Side-chain changes in a nanobody directed against a phosphoglycerate mutase-like protein

The starting design was a nanobody that sat mainly against loops of its target, a phosphoglycerate mutase-like protein from Tremellomycetes. All structures and binding effects described here were computed, and only experiments could confirm them.

Target sequence: MSHCPTDKRIFLVRHAQAEHNVFSDWSIHDPSLTPVGRRQAGRLQDETIGSLQGTAQLLVTSPLRRTMETTLIAFPELKRRLEAEGKKVVLLDIAQEVEDLPCDTPLHPREELASSMDGMFSDLDFTGLSPDYASKQGIFDPERAAERAELVRKWLRERPEQEIVLVAHGDILRYIVDGHHSSRRWRNAEVCEFAFQAGFEDPEARLVERRSTHDKKPAVIQTPTPPTSEGSKSPGPMFAMSP

Starting nanobody sequence: EVQLLESGGGEVQPGGSLRLSCAASGFTVSNAQMSWYRQAPGKQREWVSTILSNGGTNYAESVKGRFTISRDNAKNTLYLQMSSLRAEDTAVYYCAAIIPEPSKSPTLGFRKKMYWGQGTLVTVKP

The two are predicted to dock like this:
């Protein structure tokens, strides 16, 4: 009953603005949030405190710094409630960004992550993080992004929790939702609600977008975004694509 | 086919200068994000400098004020002017390009791909 995939509520979140988003500087290694990004995450906190923060049963993040920072700023009440139930925020290495650009590559090896940034991430659950999660090899190879995204969908489907929040990145979220590198635009700090299209019989664990409890608009069929869009990053003086 | 060919490396005394060049083919340097990286023996490759497609530049703190990144769009070439060189600048220097690849289909998004040169050795004598 509680494990029917079509009844699950999956909230997918793109991280708030990070340093590489401002001028599309992809050479910045594992960037942190900007002051604007911190304010975006704070507004997300305000928007969700009366909804999914009270009802979600699992909080999951990519192990890149910008997604972990977004998670901690945006969802502190959810984190506190889950910790009272013995659940930590889960790091999911397969939810990391797609490309092997510097901005998409973890800076710290697994054993240093808990002490990084003055211990900001020390109380997260590291057990789902493989020792080579930063390598961009094997399942983390950019050419295997669709396969990795399917693993994320299956991981979410197999969880016992009925309502899950996952904080990740614009490109991997395209693969998670659409199965390929689609033109779907994800804005910084955007939240969208999904459910599984079918039960465990679906070999691809496909998702379908649903109306969020904090977003009163009906779910719509996704249309392609313009090819020159920067996704959800701020307007810049020159256009460029940002992960 | 994208190619990046570095040149200009060599031996130099402390305090000396060198200019590195990176000849690009298969794309236009002004449409890409162009960078220099370096790798000292036994160390990880580290970022040195980037010039964005809009001409904006950034530098690692260790080279700020001593190194200048530039490009010549007519020659399709990236440069790194290095001055006040120190022993710790000894490394193989790599040219890198990040190129946005527009989709041929309205339902497909843009991807970005990174390309590397083979490197040129800079040795600053102790």
């Amino acid at each position: 009953m509680s494990h029917c995939p079509t009844d699950k509520r999956i909230f997918l979140v793109r991280h708030a603005q990070a340093e590489h988003n401002v001028f599309s500087d992809w050479s910045i290694h594992d960037p942190s949030l900007t002051p604007v990004g911190r304010r975006q995450a704070g507004r997300l906190q305000d928007e969700t405190i009366g909804s999914l923060q009270g009802t979600a049963q699992l909080l999951v993040t990519s192990p890149l710094r910008r997604t972990m920072e977004t998670t901690l700023i945006a969802f502190p009440e959810l984190k506190r409630r889950l910790e009272a139930e013995g659940k930590k925020v889960v790091l999911l290495d397969i939810a990391q960004e797609v490309e092997d650009l510097p901005c998409d590559t973890p800076l710290h090896p697994r054993e240093e992550l808990a002490s990084s940034m003055d211990g900001m991430f020390s109380d997260l659950d590291f057990t789902g993080l493989s020792p080579d999660y930063a390598s961009k090899q094997g399942i983390f190879d950019p050419e295997r992004a669709a396969e990795r995204a399917e693993l994320v969908r299956k991981w979410l489907r197999e969880r016992p929790e009925q309502e899950i929040v996952l904080v990740a990145h614009g490109d991997i979220l395209r693969y998670i939702v659409d199965g390929h590198h689609s033109s779907r635009r994800w804005r910084n700090a955007e939240v969208c609600e999904f459910a599984f299209q079918a039960g465990f019989e679906d070999p691809e664990a496909r998702l379908v977008e649903r109306r969020s409890t904090h977003d009163k608009k009906p779910a719509v069929i996704q249309t392609p975004t313009p090819p020159t869009s920067e996704g959800s990053k701020s307007p810049g003086p020159m256009f460029a694509m940002s992960p | 086919e994208v190619q990046l060919l570095e040149s200009g490396g060599g031996e130099v005394q402390p305090g000396g200068s060198l200019r590195l060049s990176c000849a690009a083919s298969g794309f236009t340097v002004s449409n890409a994000q162009m960078s220099w990286y370096r790798q000292a023996p036994g160390k990880q490759r580290e970022w040195v400098s980037t010039i964005l497609s809009n001409g904006g530049t950034n530098y690692a703190e260790s080279v700020k004020g001593r190194f200048t990144i530039s490009r010549d769009n007519a020659k399709n070439t990236l440069y790194l002017q290095m001055s006040s060189l120190r022993a710790e600048d000894t490394a193989v220097y790599y040219c890198a390009a990040i190129i946005p690849e527009p989709s041929k289909s309205p339902t497909l998004g843009f991807r970005k791909k990174m390309y590397w040169g083979q490197g040129t050795l800079v040795t600053v004598k102790p």

Residues are numbered sequentially along each chain, not by an antibody scheme. The nanobody's Gln33, Trp47, Thr50, Leu52 and Asn58 met the target loop from Ser24 to Ser27. In CDR3, Ile98, Lys112 and Met114 covered a patch formed by target Trp26, Leu101 and Pro102. From the same loop, Arg111 paired with target Glu99 and Glu143, while Thr107 and Gly109 lay along the target backbone from His181 to Ser183.

1. Thr107His, in CDR3, ranked worse than the starting design, which remained the incumbent. The threonine had shared a backbone-to-backbone hydrogen bond with target Ser183, whereas the variant could not be placed reliably. Histidine has the same backbone groups, so its larger ring may have hindered the close approach of the chains.

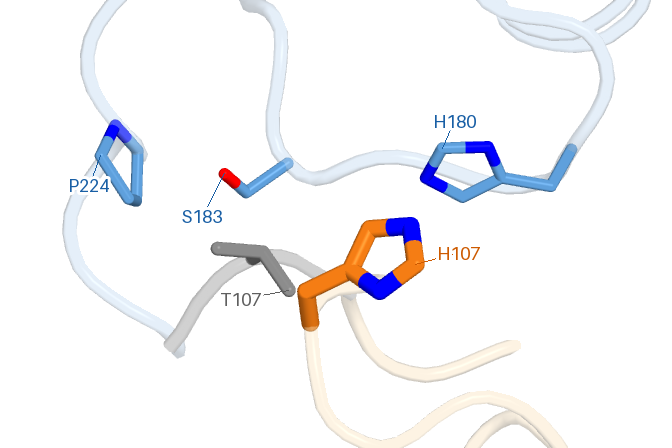
Thr107His overlaid on the earlier pose, with the old side chain gray, the new one orange, and target His180, Ser183 and Pro224 blue. These views use one predicted model apiece and draw its polar contacts as dashes; only those that persist from model to model count as bonds in the text.

2. Arg111Thr, also in CDR3, lowered predicted affinity. Arginine had formed salt bridges with target Glu99 and Glu143 and rested against target His181. Threonine is short and neutral, and the missing charge pairing probably explains why no dependable pose emerged.

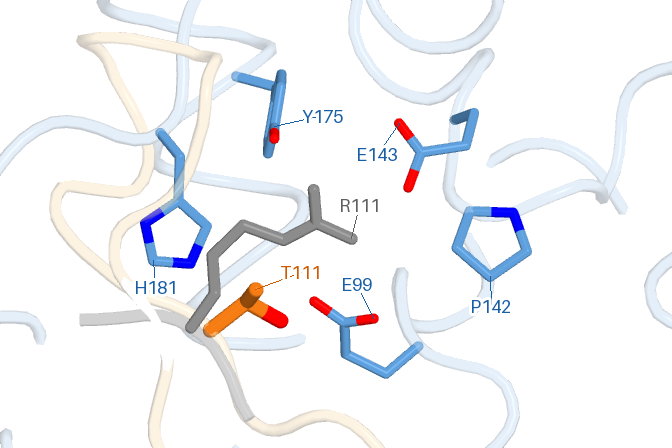
Arg111Thr overlaid on the earlier pose, near target Glu99, Glu143 and His181.

3. With Arg111Tyr, the design ranked far worse, and its position on the target was uncertain. Tyrosine offers more bulk than threonine but still no positive charge, which suggested that filling space could not replace the salt bridges to the target glutamates.

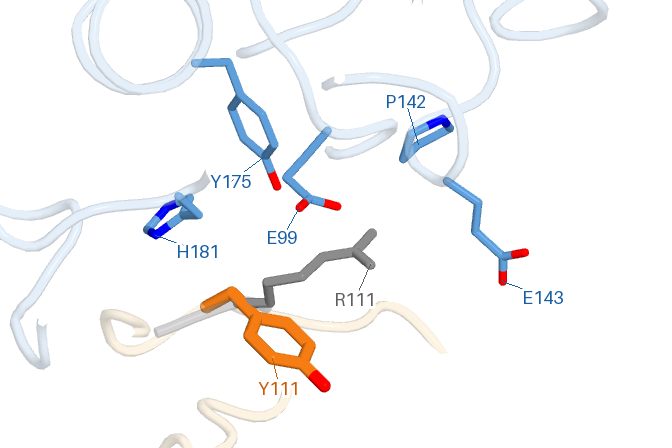
Arg111Tyr with target Glu99, Glu143, Tyr175 and His181.

4. Ile98Thr, near the start of CDR3, ranked worse. Isoleucine had nestled against target Trp26 and Leu101, and the variant had no well-defined pose. Threonine is similarly branched but smaller and more polar, presumably a poorer match for this hydrophobic patch.

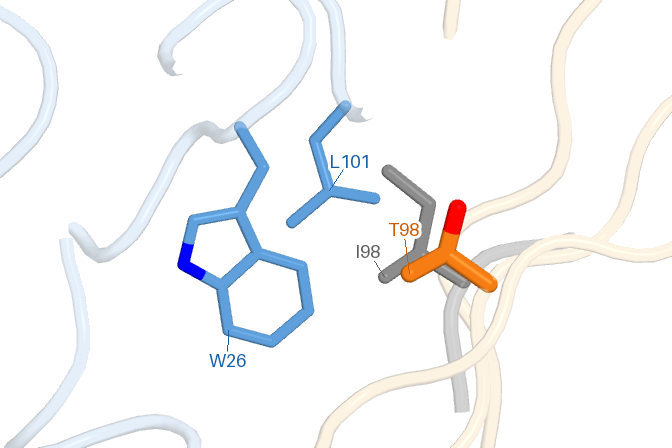
Ile98Thr beside target Trp26 and Leu101.

5. Phe110Trp, in CDR3, left predicted affinity about the same and was not retained. Phenylalanine had leaned on target Met241, while tryptophan instead made a hydrogen bond through its backbone to target His181. The loss and the gain may have cancelled.

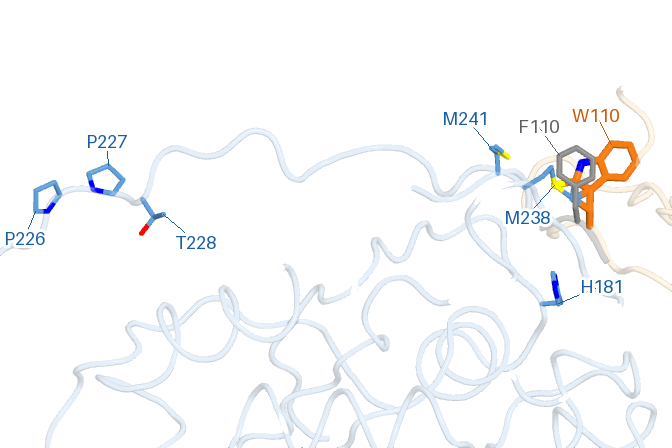
Phe110Trp with target His181, Met238 and Met241.

6. Ser53Arg in CDR2, with Pro100Arg and Glu101Val in CDR3, ranked better and gave a new incumbent. Arg100 settled against target Met238 and Phe239, where proline had made no lasting contact. Position 53 traded a glancing contact with target Phe239 for equally faint ones with target Glu230 and Pro235, and position 101 had no steady partner before or after. The nanobody shifted, losing the hydrogen bonds from its Gln33, Trp47 and Gly109 to target Ser24, Ser27 and His181, respectively. The new packing may have helped, but no change was tested alone.

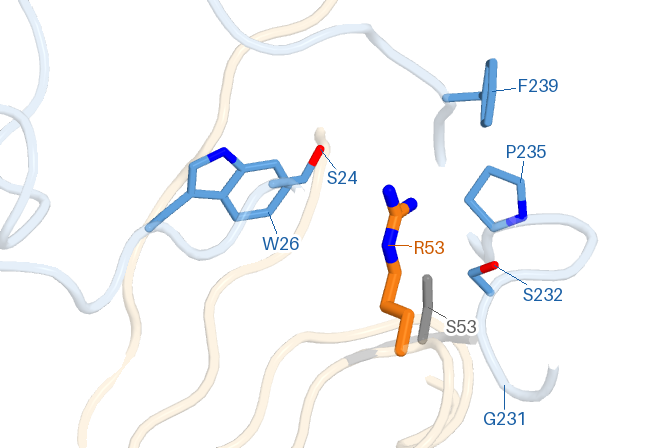
Ser53Arg with target Ser24, Trp26, Pro235 and Phe239.

7. Combining Arg53Tyr, Thr107Gln and Arg111Asn made predicted affinity far lower than the incumbent's, and no credible pose was found. Beforehand, Arg53 had only grazed the target and Thr107 had no longer held a steady contact, but Arg111 had still bridged target Glu99 and Glu143. Its removal was the likeliest cause, given the earlier single changes there.

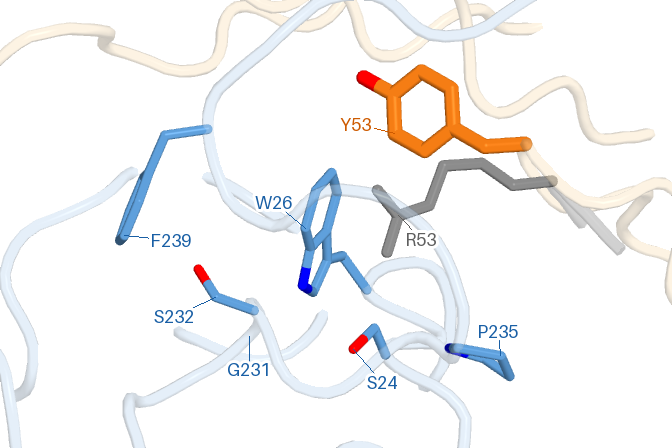
Arg53Tyr with target Ser24, Trp26, Pro235 and Phe239.

8. The variant carrying Arg53Asn, Ile98Trp and Pro106Gln ranked far worse and lacked a reliable placement. Of the replaced residues, only Ile98 had been firmly engaged, against target Trp26 and Leu101. Tryptophan may have been too large there, although losing the proline could also have loosened CDR3.

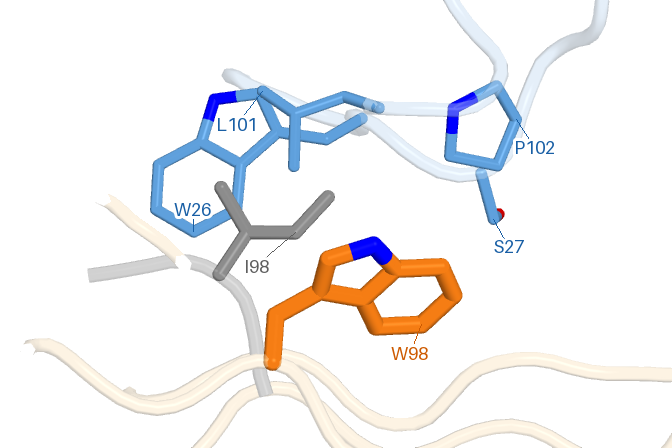
Ile98Trp among target Trp26, Ser27, Leu101 and Pro102.

9. Thr50Asn, Ser105Met and Arg111Glu together gave far lower predicted affinity, with the pose unresolved. Thr50 in CDR2 had hydrogen-bonded to target Ser27, and Ser105 in CDR3 had brushed target His180. Glutamate at 111 would face the target glutamates that arginine had paired with, so repulsion was plausible, though the effects could not be separated.

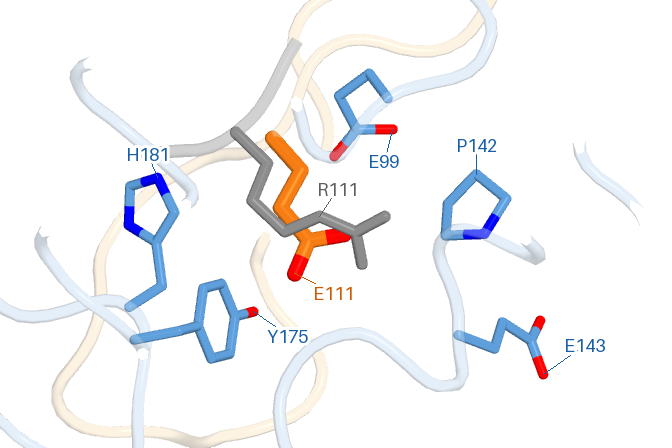
Arg111Glu near target Glu99, Glu143 and His181.

10. Ser105Gly ranked better and was carried forward. Glycine, like serine, made only marginal contact with target His180, but the pose moved and the neighbouring nanobody Pro106 came to rest on that histidine. Glycine permits backbone angles that other residues disfavor, which may have let the loop settle.

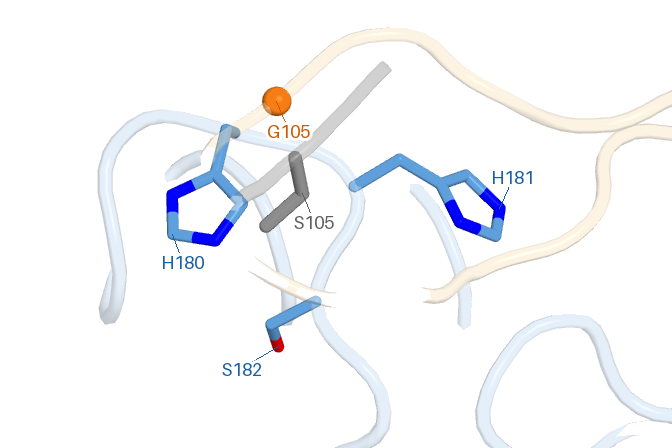
Ser105Gly beside target His180, His181 and Ser182.

11. After Leu52Val, in CDR2, predicted affinity was lower. Valine still lay against target Asp25, as leucine had, but the nanobody's Asn58 lost its hydrogen bond to that aspartate. The shape of leucine may have supported this local arrangement better.

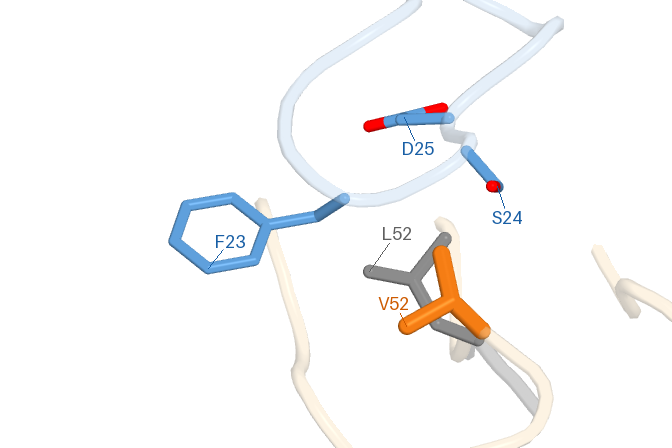
Leu52Val beside target Phe23, Ser24 and Asp25.

12. Gly109Ser, in CDR3, ranked far better, and this variant became the incumbent. Glycine had by then only skimmed target His181. Serine hydrogen-bonded to target Arg174 and His181 and to the backbone of target His181 and Ser182, fitting closely against the latter pair. As the pose adjusted, nanobody Lys112 gained a salt bridge with target Asp171, while Phe110 lost a backbone hydrogen bond to target His181 and Arg111 its packing against target Glu99. A small hydroxyl-bearing side chain, able to donate and accept hydrogen bonds, appeared well suited to this polar site.

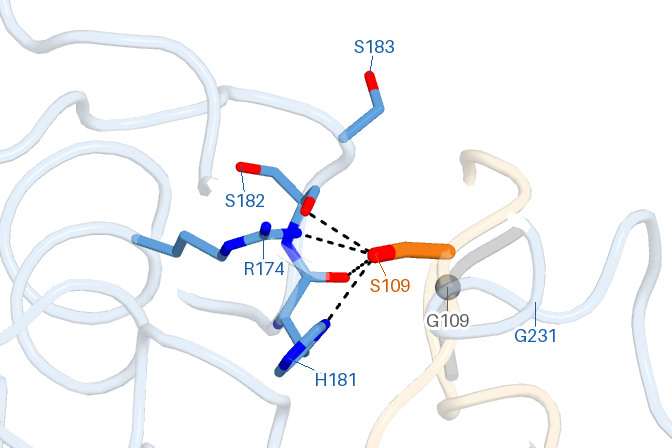
Gly109Ser with target Arg174, His181, Ser182 and Ser183.

13. Leu52His ranked worse. Histidine kept the contact with target Asp25, and although the pose shifted, the contacts offered no clear explanation. Both a smaller aliphatic residue and a polar ring had now fallen short of leucine.

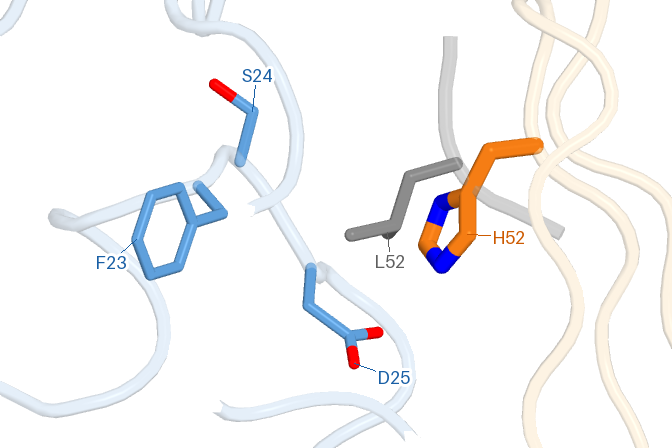
Leu52His beside target Phe23, Ser24 and Asp25.

14. With Arg53Glu, Ile98Arg and Thr107Ala, predicted affinity was far lower, and no trustworthy pose remained. Arg53 had lightly touched target Trp26, as Thr107 had target His180, Ser182 and Ser183. Replacing Ile98 with a long, charged side chain beside target Trp26 and Leu101 was the most plausible cause, though it was not isolated.

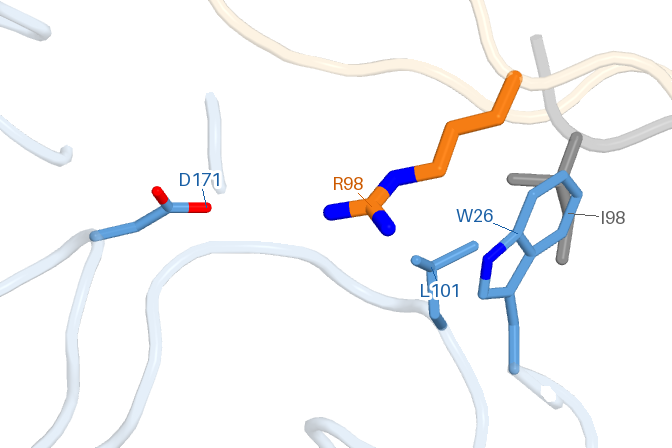
Ile98Arg with target Trp26, Leu101 and Asp171.

15. Arg53Tyr, this time alone, ranked about level with the incumbent, so arginine stayed. The tyrosine lay against target Trp26, which arginine had scarcely reached, but the fuller contact brought no evident benefit. This hinted that tyrosine had not been the main problem in variant 7, although the background differed.

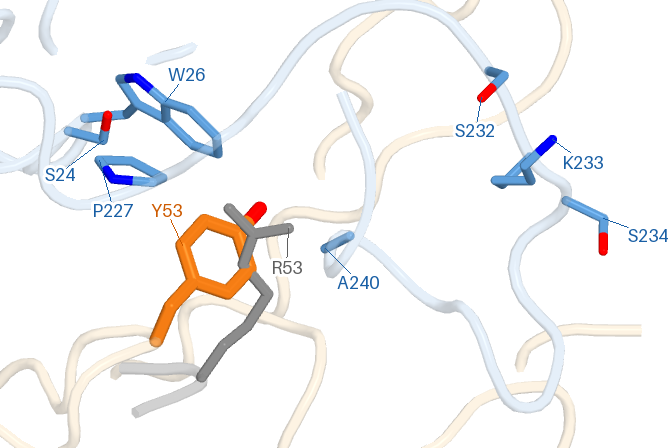
Arg53Tyr with target Ser24, Trp26, Pro227 and Lys233.

16. Ser109His lowered predicted affinity and was not kept. Histidine remained against target His181 but made none of serine's hydrogen bonds. The pose moved, and the nanobody's Ser103 and Arg111 both lost their contacts with target His181. The ring was probably too bulky for the space that the hydroxyl had occupied.

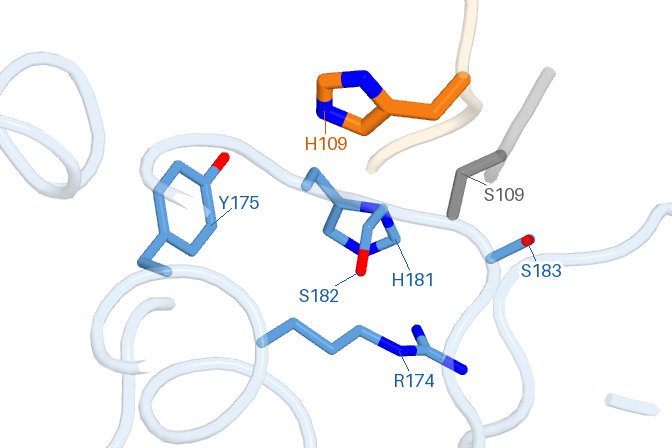
Ser109His with target Arg174, His181 and Ser182.

The best design overall was variant 12, which carried Ser53Arg, Pro100Arg, Glu101Val, Ser105Gly and Gly109Ser. It ranked far better than the starting design, and its interface was predicted with confidence.

Final nanobody sequence: EVQLLESGGGEVQPGGSLRLSCAASGFTVSNAQMSWYRQAPGKQREWVSTILRNGGTNYAESVKGRFTISRDNAKNTLYLQMSSLRAEDTAVYYCAAIIRVPSKGPTLSFRKKMYWGQGTLVTVKP

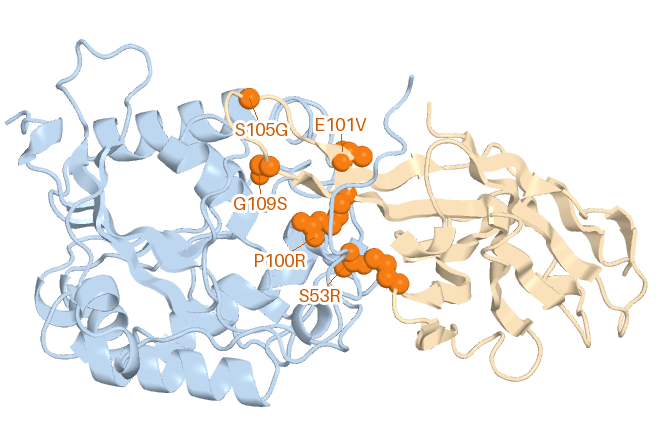
The final complex, with the target pale blue, the nanobody pale orange and the side chains that differ from the start as orange spheres.

The predictions favored an interface carried largely by CDR3. They called for arginine at binder position 111 opposite target Glu99 and Glu143, a medium-sized hydrophobic isoleucine at 98 against target Trp26 and Leu101, and serine at 109 to hydrogen-bond with target Arg174, His181 and Ser182. Glycine was preferred to serine at binder position 105, and leucine at 52 suited target Asp25. The binder's Gln33, Thr50, Asn58, Ser103, Pro106, Lys112 and Met114 completed the interface but were never changed individually. The changes at 53, 100 and 101 were favored as a group, yet made no firm contact in the final complex.

The predictions argued against neutral or acidic residues at binder position 111, histidine at 107 or 109, and valine or histidine at 52. At 98 they disfavored a small polar residue and, less certainly because other changes came with them, bulky or charged ones.